Biochemist: How does a helical binder grip a surface of aromatic and aliphatic side chains while also satisfying the arginines and backbone groups among them? That is the problem at this site on a polyketide cyclase/dehydrase from Streptomyces lydicamycinicus.

The target sequence is: MTGRVWSVEESLEVPAPPRAVYAALADVRRMAEWSPEVIWVWPRGDRFVGVNRKACWVWFATCRIVTAAPGREFAFDNTTFGLPVARWGYRLTPTERGTLVTEYWIDRRRSGWRRRLAELLGLVFTGTPPARRAAHNRASMRTTLRRLSAACERAD

The starting 88-residue minibinder is: QEEEDDDDDDEDEEEIEEIREYQQRMDRYAKAMLRFLQQMRRESGGDPKKKKEIEQFKEQLRLSLEAARKAVRAELAAAAAAADDDDD

Here is the predicted structure of the unmutated complex.
Amino acid sequence: MTGRVWSVEESLEVPAPPRAVYAALADVRRMAEWSPEVIWVWPRGDRFVGVNRKACWVWFATCRIVTAAPGREFAFDNTTFGLPVARWGYRLTPTERGTLVTEYWIDRRRSGWRRRLAELLGLVFTGTPPARRAAHNRASMRTTLRRLSAACERAD
Amino acid sequence: QEEEDDDDDDEDEEEIEEIREYQQRMDRYAKAMLRFLQQMRRESGGDPKKKKEIEQFKEQLRLSLEAARKAVRAELAAAAAAADDDDD
């Protein structure tokens, strides 16, 4: 436990009103426009499956939407075959020039065999060792926010 | 009255069953993922770049699933070994 990162946040001001930013994020099919890893999304009700790539690694991410508060917050949990892995979310705060978007990642891996397996499957499917997960996620989140901002500018 | 005991001390057997259920779920999901990729290949419209990417996805997925199955079997074996331990 000592030295592990349990959550990561990154923020960027986006030049669009909160409801417009929320509408973009809540349309999960658009995730491929700003995520550096997602190449396709298959939505089904409050769930979706993401097809993801990093270099030669390919995996499917199974997700469930857990917060859908228009203009305020959008979040989902991902699992690996039902094992909890993480929560990803976006908090939206109005600003004078648009919206401060905070993207967050929270480790939701349990303990015991569930955690051991979730960590190993994360390495097996993504190629990212557990020790590098937080740093990798932080970099991906910065990229996502920049691309989201660009997408919101173009939509005006 | 007295002793329709519902023995609540079978935590090791519950863990084994949970891991077996996960193994079955993983196998069902793996089949669905492979069928989905095969359908994407059929629908690629002859685009050789797309077909090449799908074949790479399929091969990487197969390798990853083999490693994942090994990991689940190891957890099951560990749970079974713990359940057989004699607690004197």

Structural biologist: Two binder helices face the site. Nothing here is measured; all structures and effects on binding are computed predictions. Each variant is compared with the parent sequence, the best design so far.

Biochemist: What is the expected affinity change for E18A?

Structural biologist: A decrease. Binder E18 forms a salt bridge with target R114, which alanine cannot do. That loss may be responsible, though the variant cannot be placed reliably on the target.

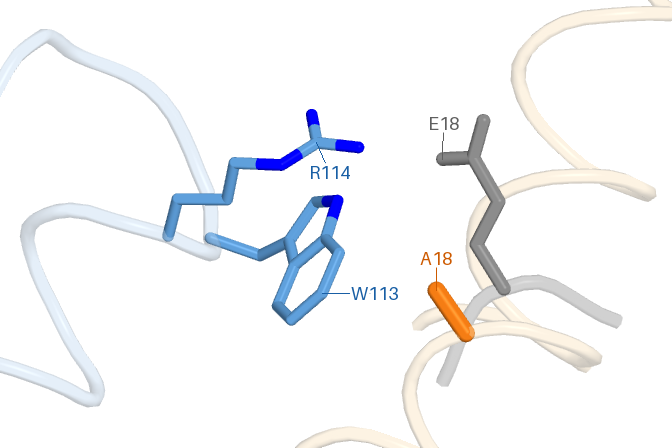
E18A near target W113 and R114, with the old side chain gray, the new one orange and target residues blue. Only one of the repeated predictions is pictured each time, with dashes for its possible hydrogen bonds; a bond that most other predictions lack is treated as absent in the text.

Biochemist: What's the verdict on I19L, Y29L and L65I?

Structural biologist: Unfavourable, with weaker predicted binding. In the parent sequence, I19 touches target W113, Y29 meets target F60 and F81, and L65 meets target F125. The replacements stay hydrophobic, so shape may matter, but their contacts are uncertain.

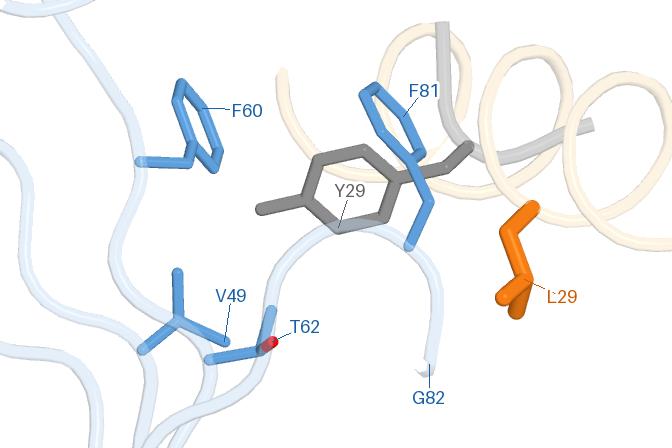
Y29L with target F60, F81 and G82.

Biochemist: Verdict on M26R, F57L and A68R?

Structural biologist: Strongly detrimental in the prediction, with no dependable bound structure. Binder M26 and A68 originally lie against target F81 and F125 respectively, and binder F57 against target I39, R53 and V58. Burying two charges could be costly, though F57L may contribute.

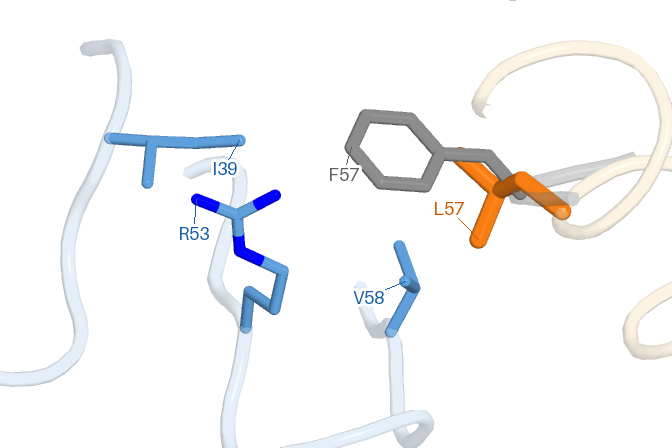
F57L, overlaid on the earlier pose, with target I39, R53 and V58.

Biochemist: Do E18R, M26I and L37I impair binding?

Structural biologist: Yes, predicted binding is impaired, and the placement is unclear. Arginine might repel target R114, formerly a salt-bridge partner, while the isoleucines might disturb packing against target F81 and F60.

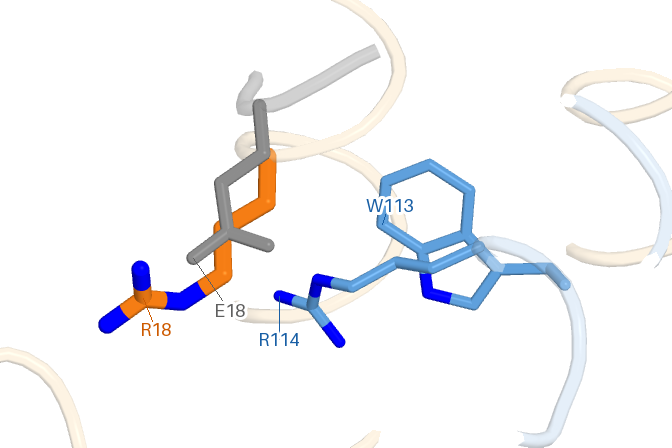
E18R beside target W113 and R114.

Biochemist: What would you expect from E53I?

Structural biologist: Expect stronger binding, probably. Binder position 53 trades a salt bridge with target R53 for packing against target I39 and W40, suggesting that hydrophobic contact is worth more here. The binder also shifts, moving its Y22 hydrogen bond from the backbone of target T80 to that of F81. E53I is carried forward.

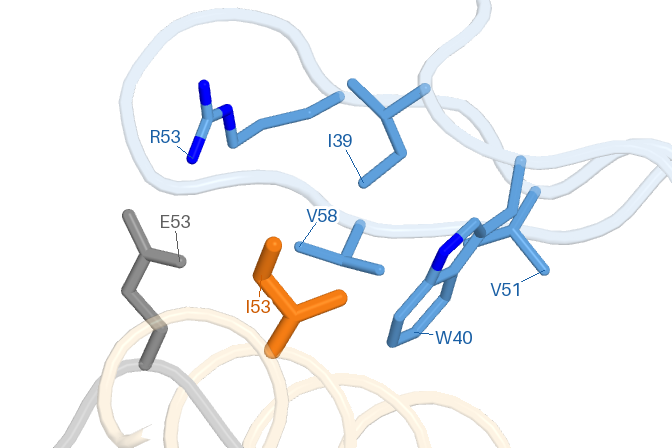
E53I among target I39, W40 and R53.

Biochemist: Do M26F, M33P and S64G make it bind better?

Structural biologist: Yes, predicted binding goes up. Binder F26 keeps contact with target F81, proline keeps target F60 but loses T62, and glycine largely gives up target F81 and F125. Elsewhere, binder I53 gains target R53 and V58. These contacts don't clearly explain the gain, especially as proline and glycine usually destabilize helices. All three join the parent sequence.

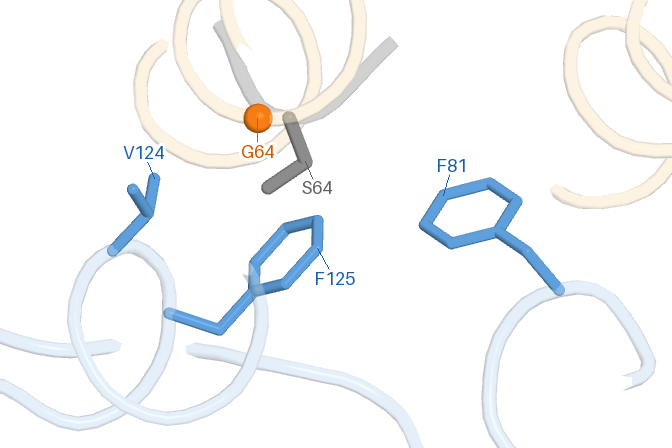
S64G near target F81, V124 and F125.

Biochemist: What affinity change is expected for Y29V, F57L and A71V?

Structural biologist: A decrease. Binder L57 adds target V51, and binder V71 settles against target L117 and L120. However, binder position 29 loses target G82, and binder F26 leaves target F81, which may outweigh the additions.

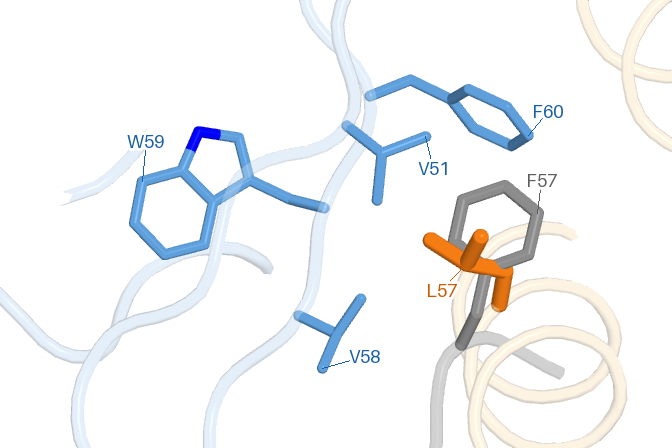
F57L with target V51, V58, W59 and F60.

Biochemist: What's the verdict on E18Q, Q39M and Q56M?

Structural biologist: Neutral. Predicted binding is about unchanged, so the parent sequence stays. Binder Q18 hydrogen-bonds to target R114 and touches W113, perhaps offsetting the lost salt bridge. Binder M39 still meets target W42, while binder M56 exchanges a hydrogen bond to target C56's backbone for packing.

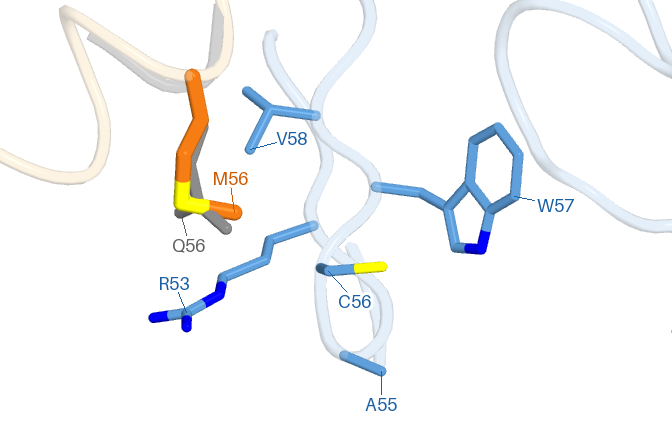
Q56M beside target C56, W57 and V58.

Biochemist: Verdict on A30M, F57L and E75Y?

Structural biologist: Detrimental, as modelled. Binder M30 packs against target F81, and leucine retains the phenylalanine's partners. Binder Y75 replaces the salt bridge to target R116 with a hydrogen bond and packing, while binder I53 loses target W40 and V58. Either loss could matter.

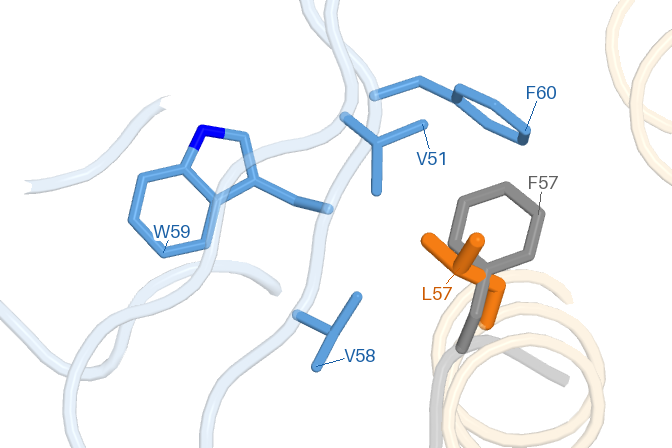
F57L against target V58, W59 and F60.

Biochemist: Does I19Y impair binding?

Structural biologist: Yes, it is predicted to. Both residues touch target W113, but with tyrosine, binder E75 loses its contact with that tryptophan. The larger ring may fit this corner less well.

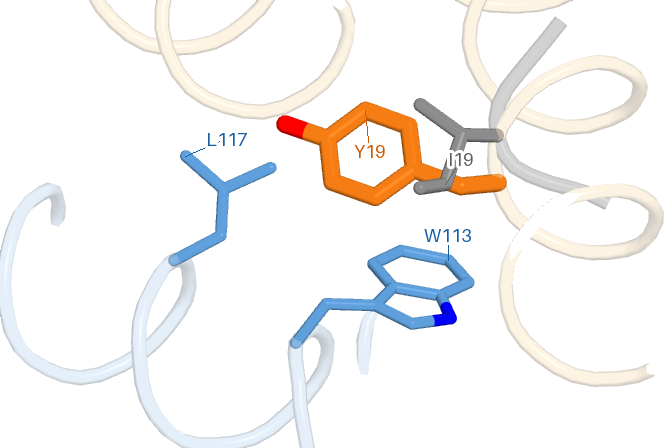
I19Y near target W113 and L117.

Biochemist: What would you expect from P33Q, F57A and L61Q?

Structural biologist: Expect tighter binding, most likely. Binder L61 only grazes the target, whereas Q61 hydrogen-bonds to the backbone of target V58 and packs against F60 and F125. Binder A57 keeps only target V58, perhaps making room for that glutamine. Binder position 33 moves from target F60 to F81, and removing proline may steady the helix. Their contributions can't be separated, and all three are carried forward.

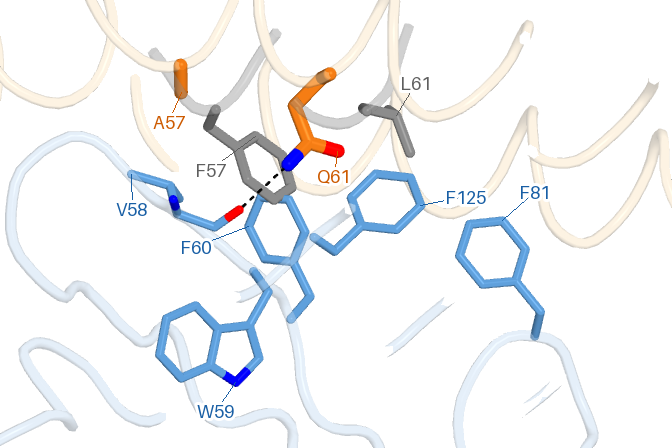
L61Q and F57A with target V58, F60 and F125.

Biochemist: Do F36M, M40H and E43A improve binding?

Structural biologist: No, it is predicted to bind worse. Binder position 36 loses target W42 and F60, and position 40 loses target W40, V51 and F60. Alanine also removes a hydrogen bond to target W42. This aromatic patch seems less well covered.

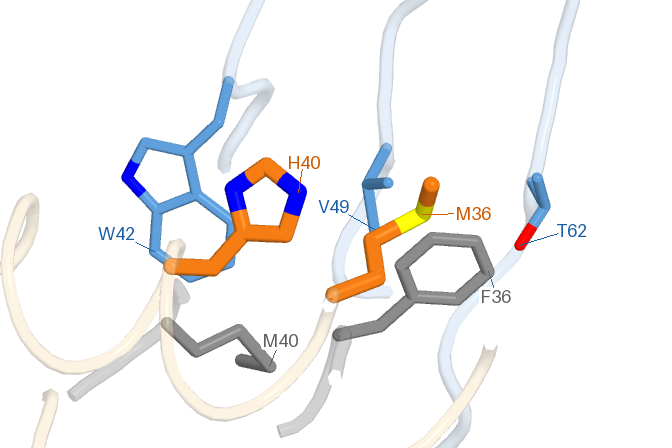
M40H and F36M, with the old binder overlaid on the new pose, near target W42, V49 and T62.

Biochemist: What is the expected affinity change for Y29N, E43L and I53M?

Structural biologist: A large decrease. Binder N29 scarcely reaches target F81 and G82, where tyrosine packs. Binder L43 touches target W42 without glutamate's hydrogen bond. Methionine retains target I39 and R53, so the other two mutations look likelier causes, though none is isolated.

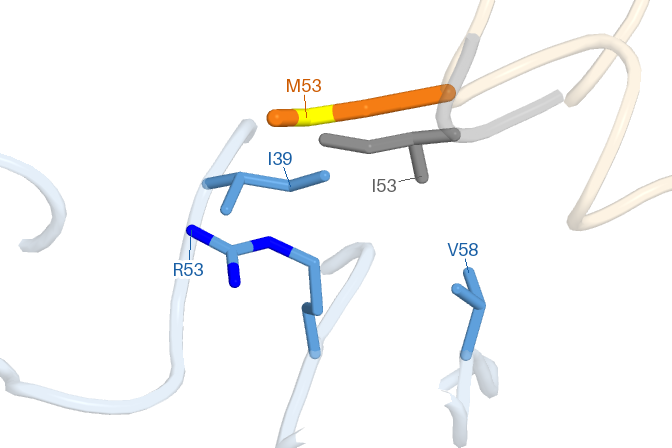
I53M among target I39, R53 and V58.

Biochemist: What's the verdict on Q60K?

Structural biologist: Unfavourable, with weaker computed binding. Binder Q60 rests against target W57 and hydrogen-bonds to the backbones of target V58 and F125. Lysine hardly touches them, and binder Q61 also loses its backbone bond. An amide, able to both donate and accept hydrogen bonds, seems better suited here.

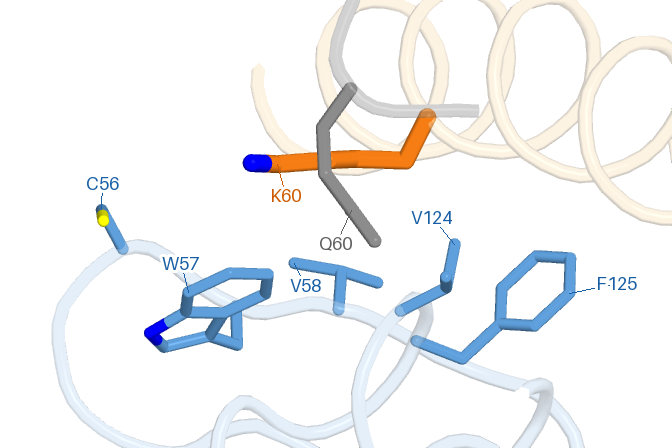
Q60K near target W57, V58 and F125.

Biochemist: Verdict on Y29L, Q39R and L65N?

Structural biologist: Detrimental, by prediction. Binder L29 and N65 still touch target F81, but position 29 loses target G82, and arginine gives up target W42. Binder F36 and M40 also leave target F60, so thinner packing is a plausible cause.

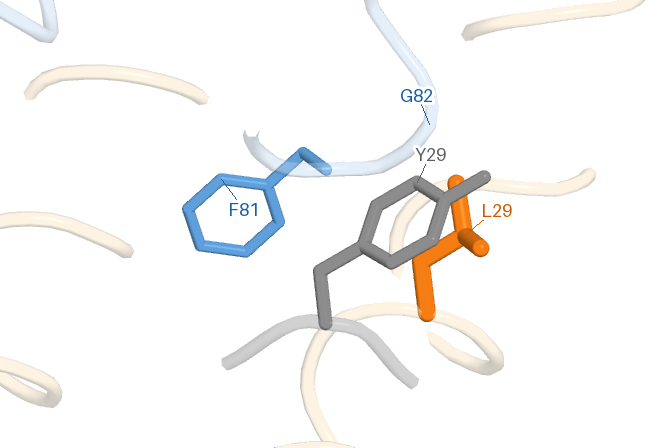
Y29L beside target F81 and G82.

Biochemist: Do F36M, M40H and Q60S impair binding?

Structural biologist: Yes, predicted binding is severely impaired. Binder positions 36 and 40 both lose target F60. Serine keeps the backbone bond to target V58 but loses W57 and F125, and binder E43 and Q61 lose their hydrogen bonds. Weakening packing and polar contacts together may explain the size of the drop.

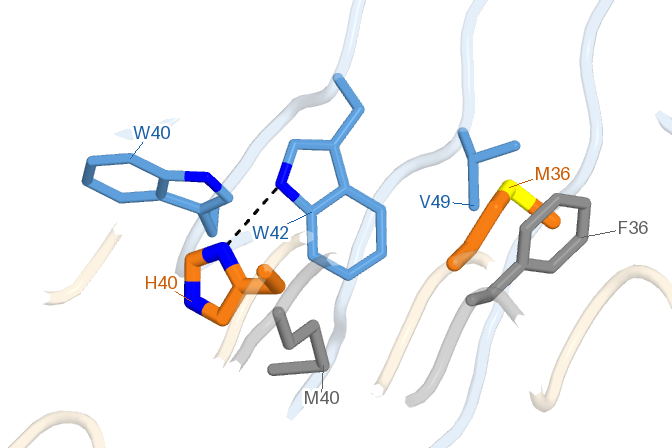
M40H and F36M, with the old binder overlaid on the new pose, near target W40, W42 and V49.

Biochemist: Which design is best overall?

Structural biologist: The one carrying M26F, M33Q, E53I, F57A, L61Q and S64G. It is predicted to bind far better than the start, with a confidently modelled interface.

Its sequence is: QEEEDDDDDDEDEEEIEEIREYQQRFDRYAKAQLRFLQQMRRESGGDPKKKKIIEQAKEQQRLGLEAARKAVRAELAAAAAAADDDDD

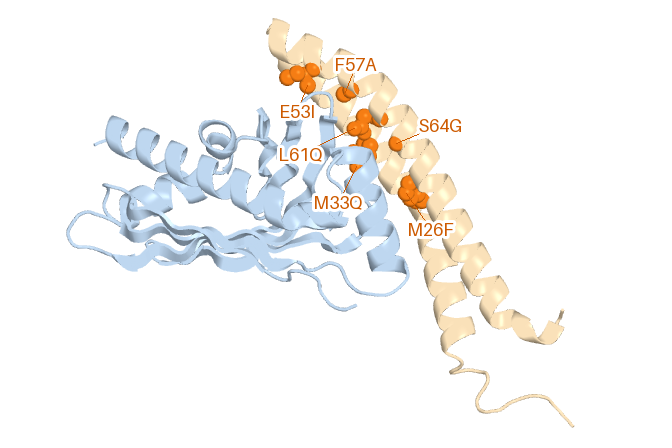
The final complex, with the target pale blue, the binder pale orange and side chains that differ from the start as orange spheres.

Biochemist: So what does this target want from a binder?

Structural biologist: The predictions favor broad hydrophobic coverage with well-placed polar contacts. On the binder's first helix, that means Y22, F26 and Y29 around target F81, and binder F36 and M40 across target W42 and F60. On the second, it means isoleucine at 53 beside target I39, and glutamines at 60 and 61 reaching the target backbone, with small residues tolerated at 57 and 64. Binder glutamates 18, 43 and 75 pair with target R114, W42 and R116 respectively.

Single mutations argue against alanine at binder position 18, tyrosine at 19 and lysine at 60. Less directly, since the evidence comes from combined mutations, the predictions favor keeping Y29, F36 and M40 intact and avoiding arginine at 26 and 68, where the binder faces target phenylalanines.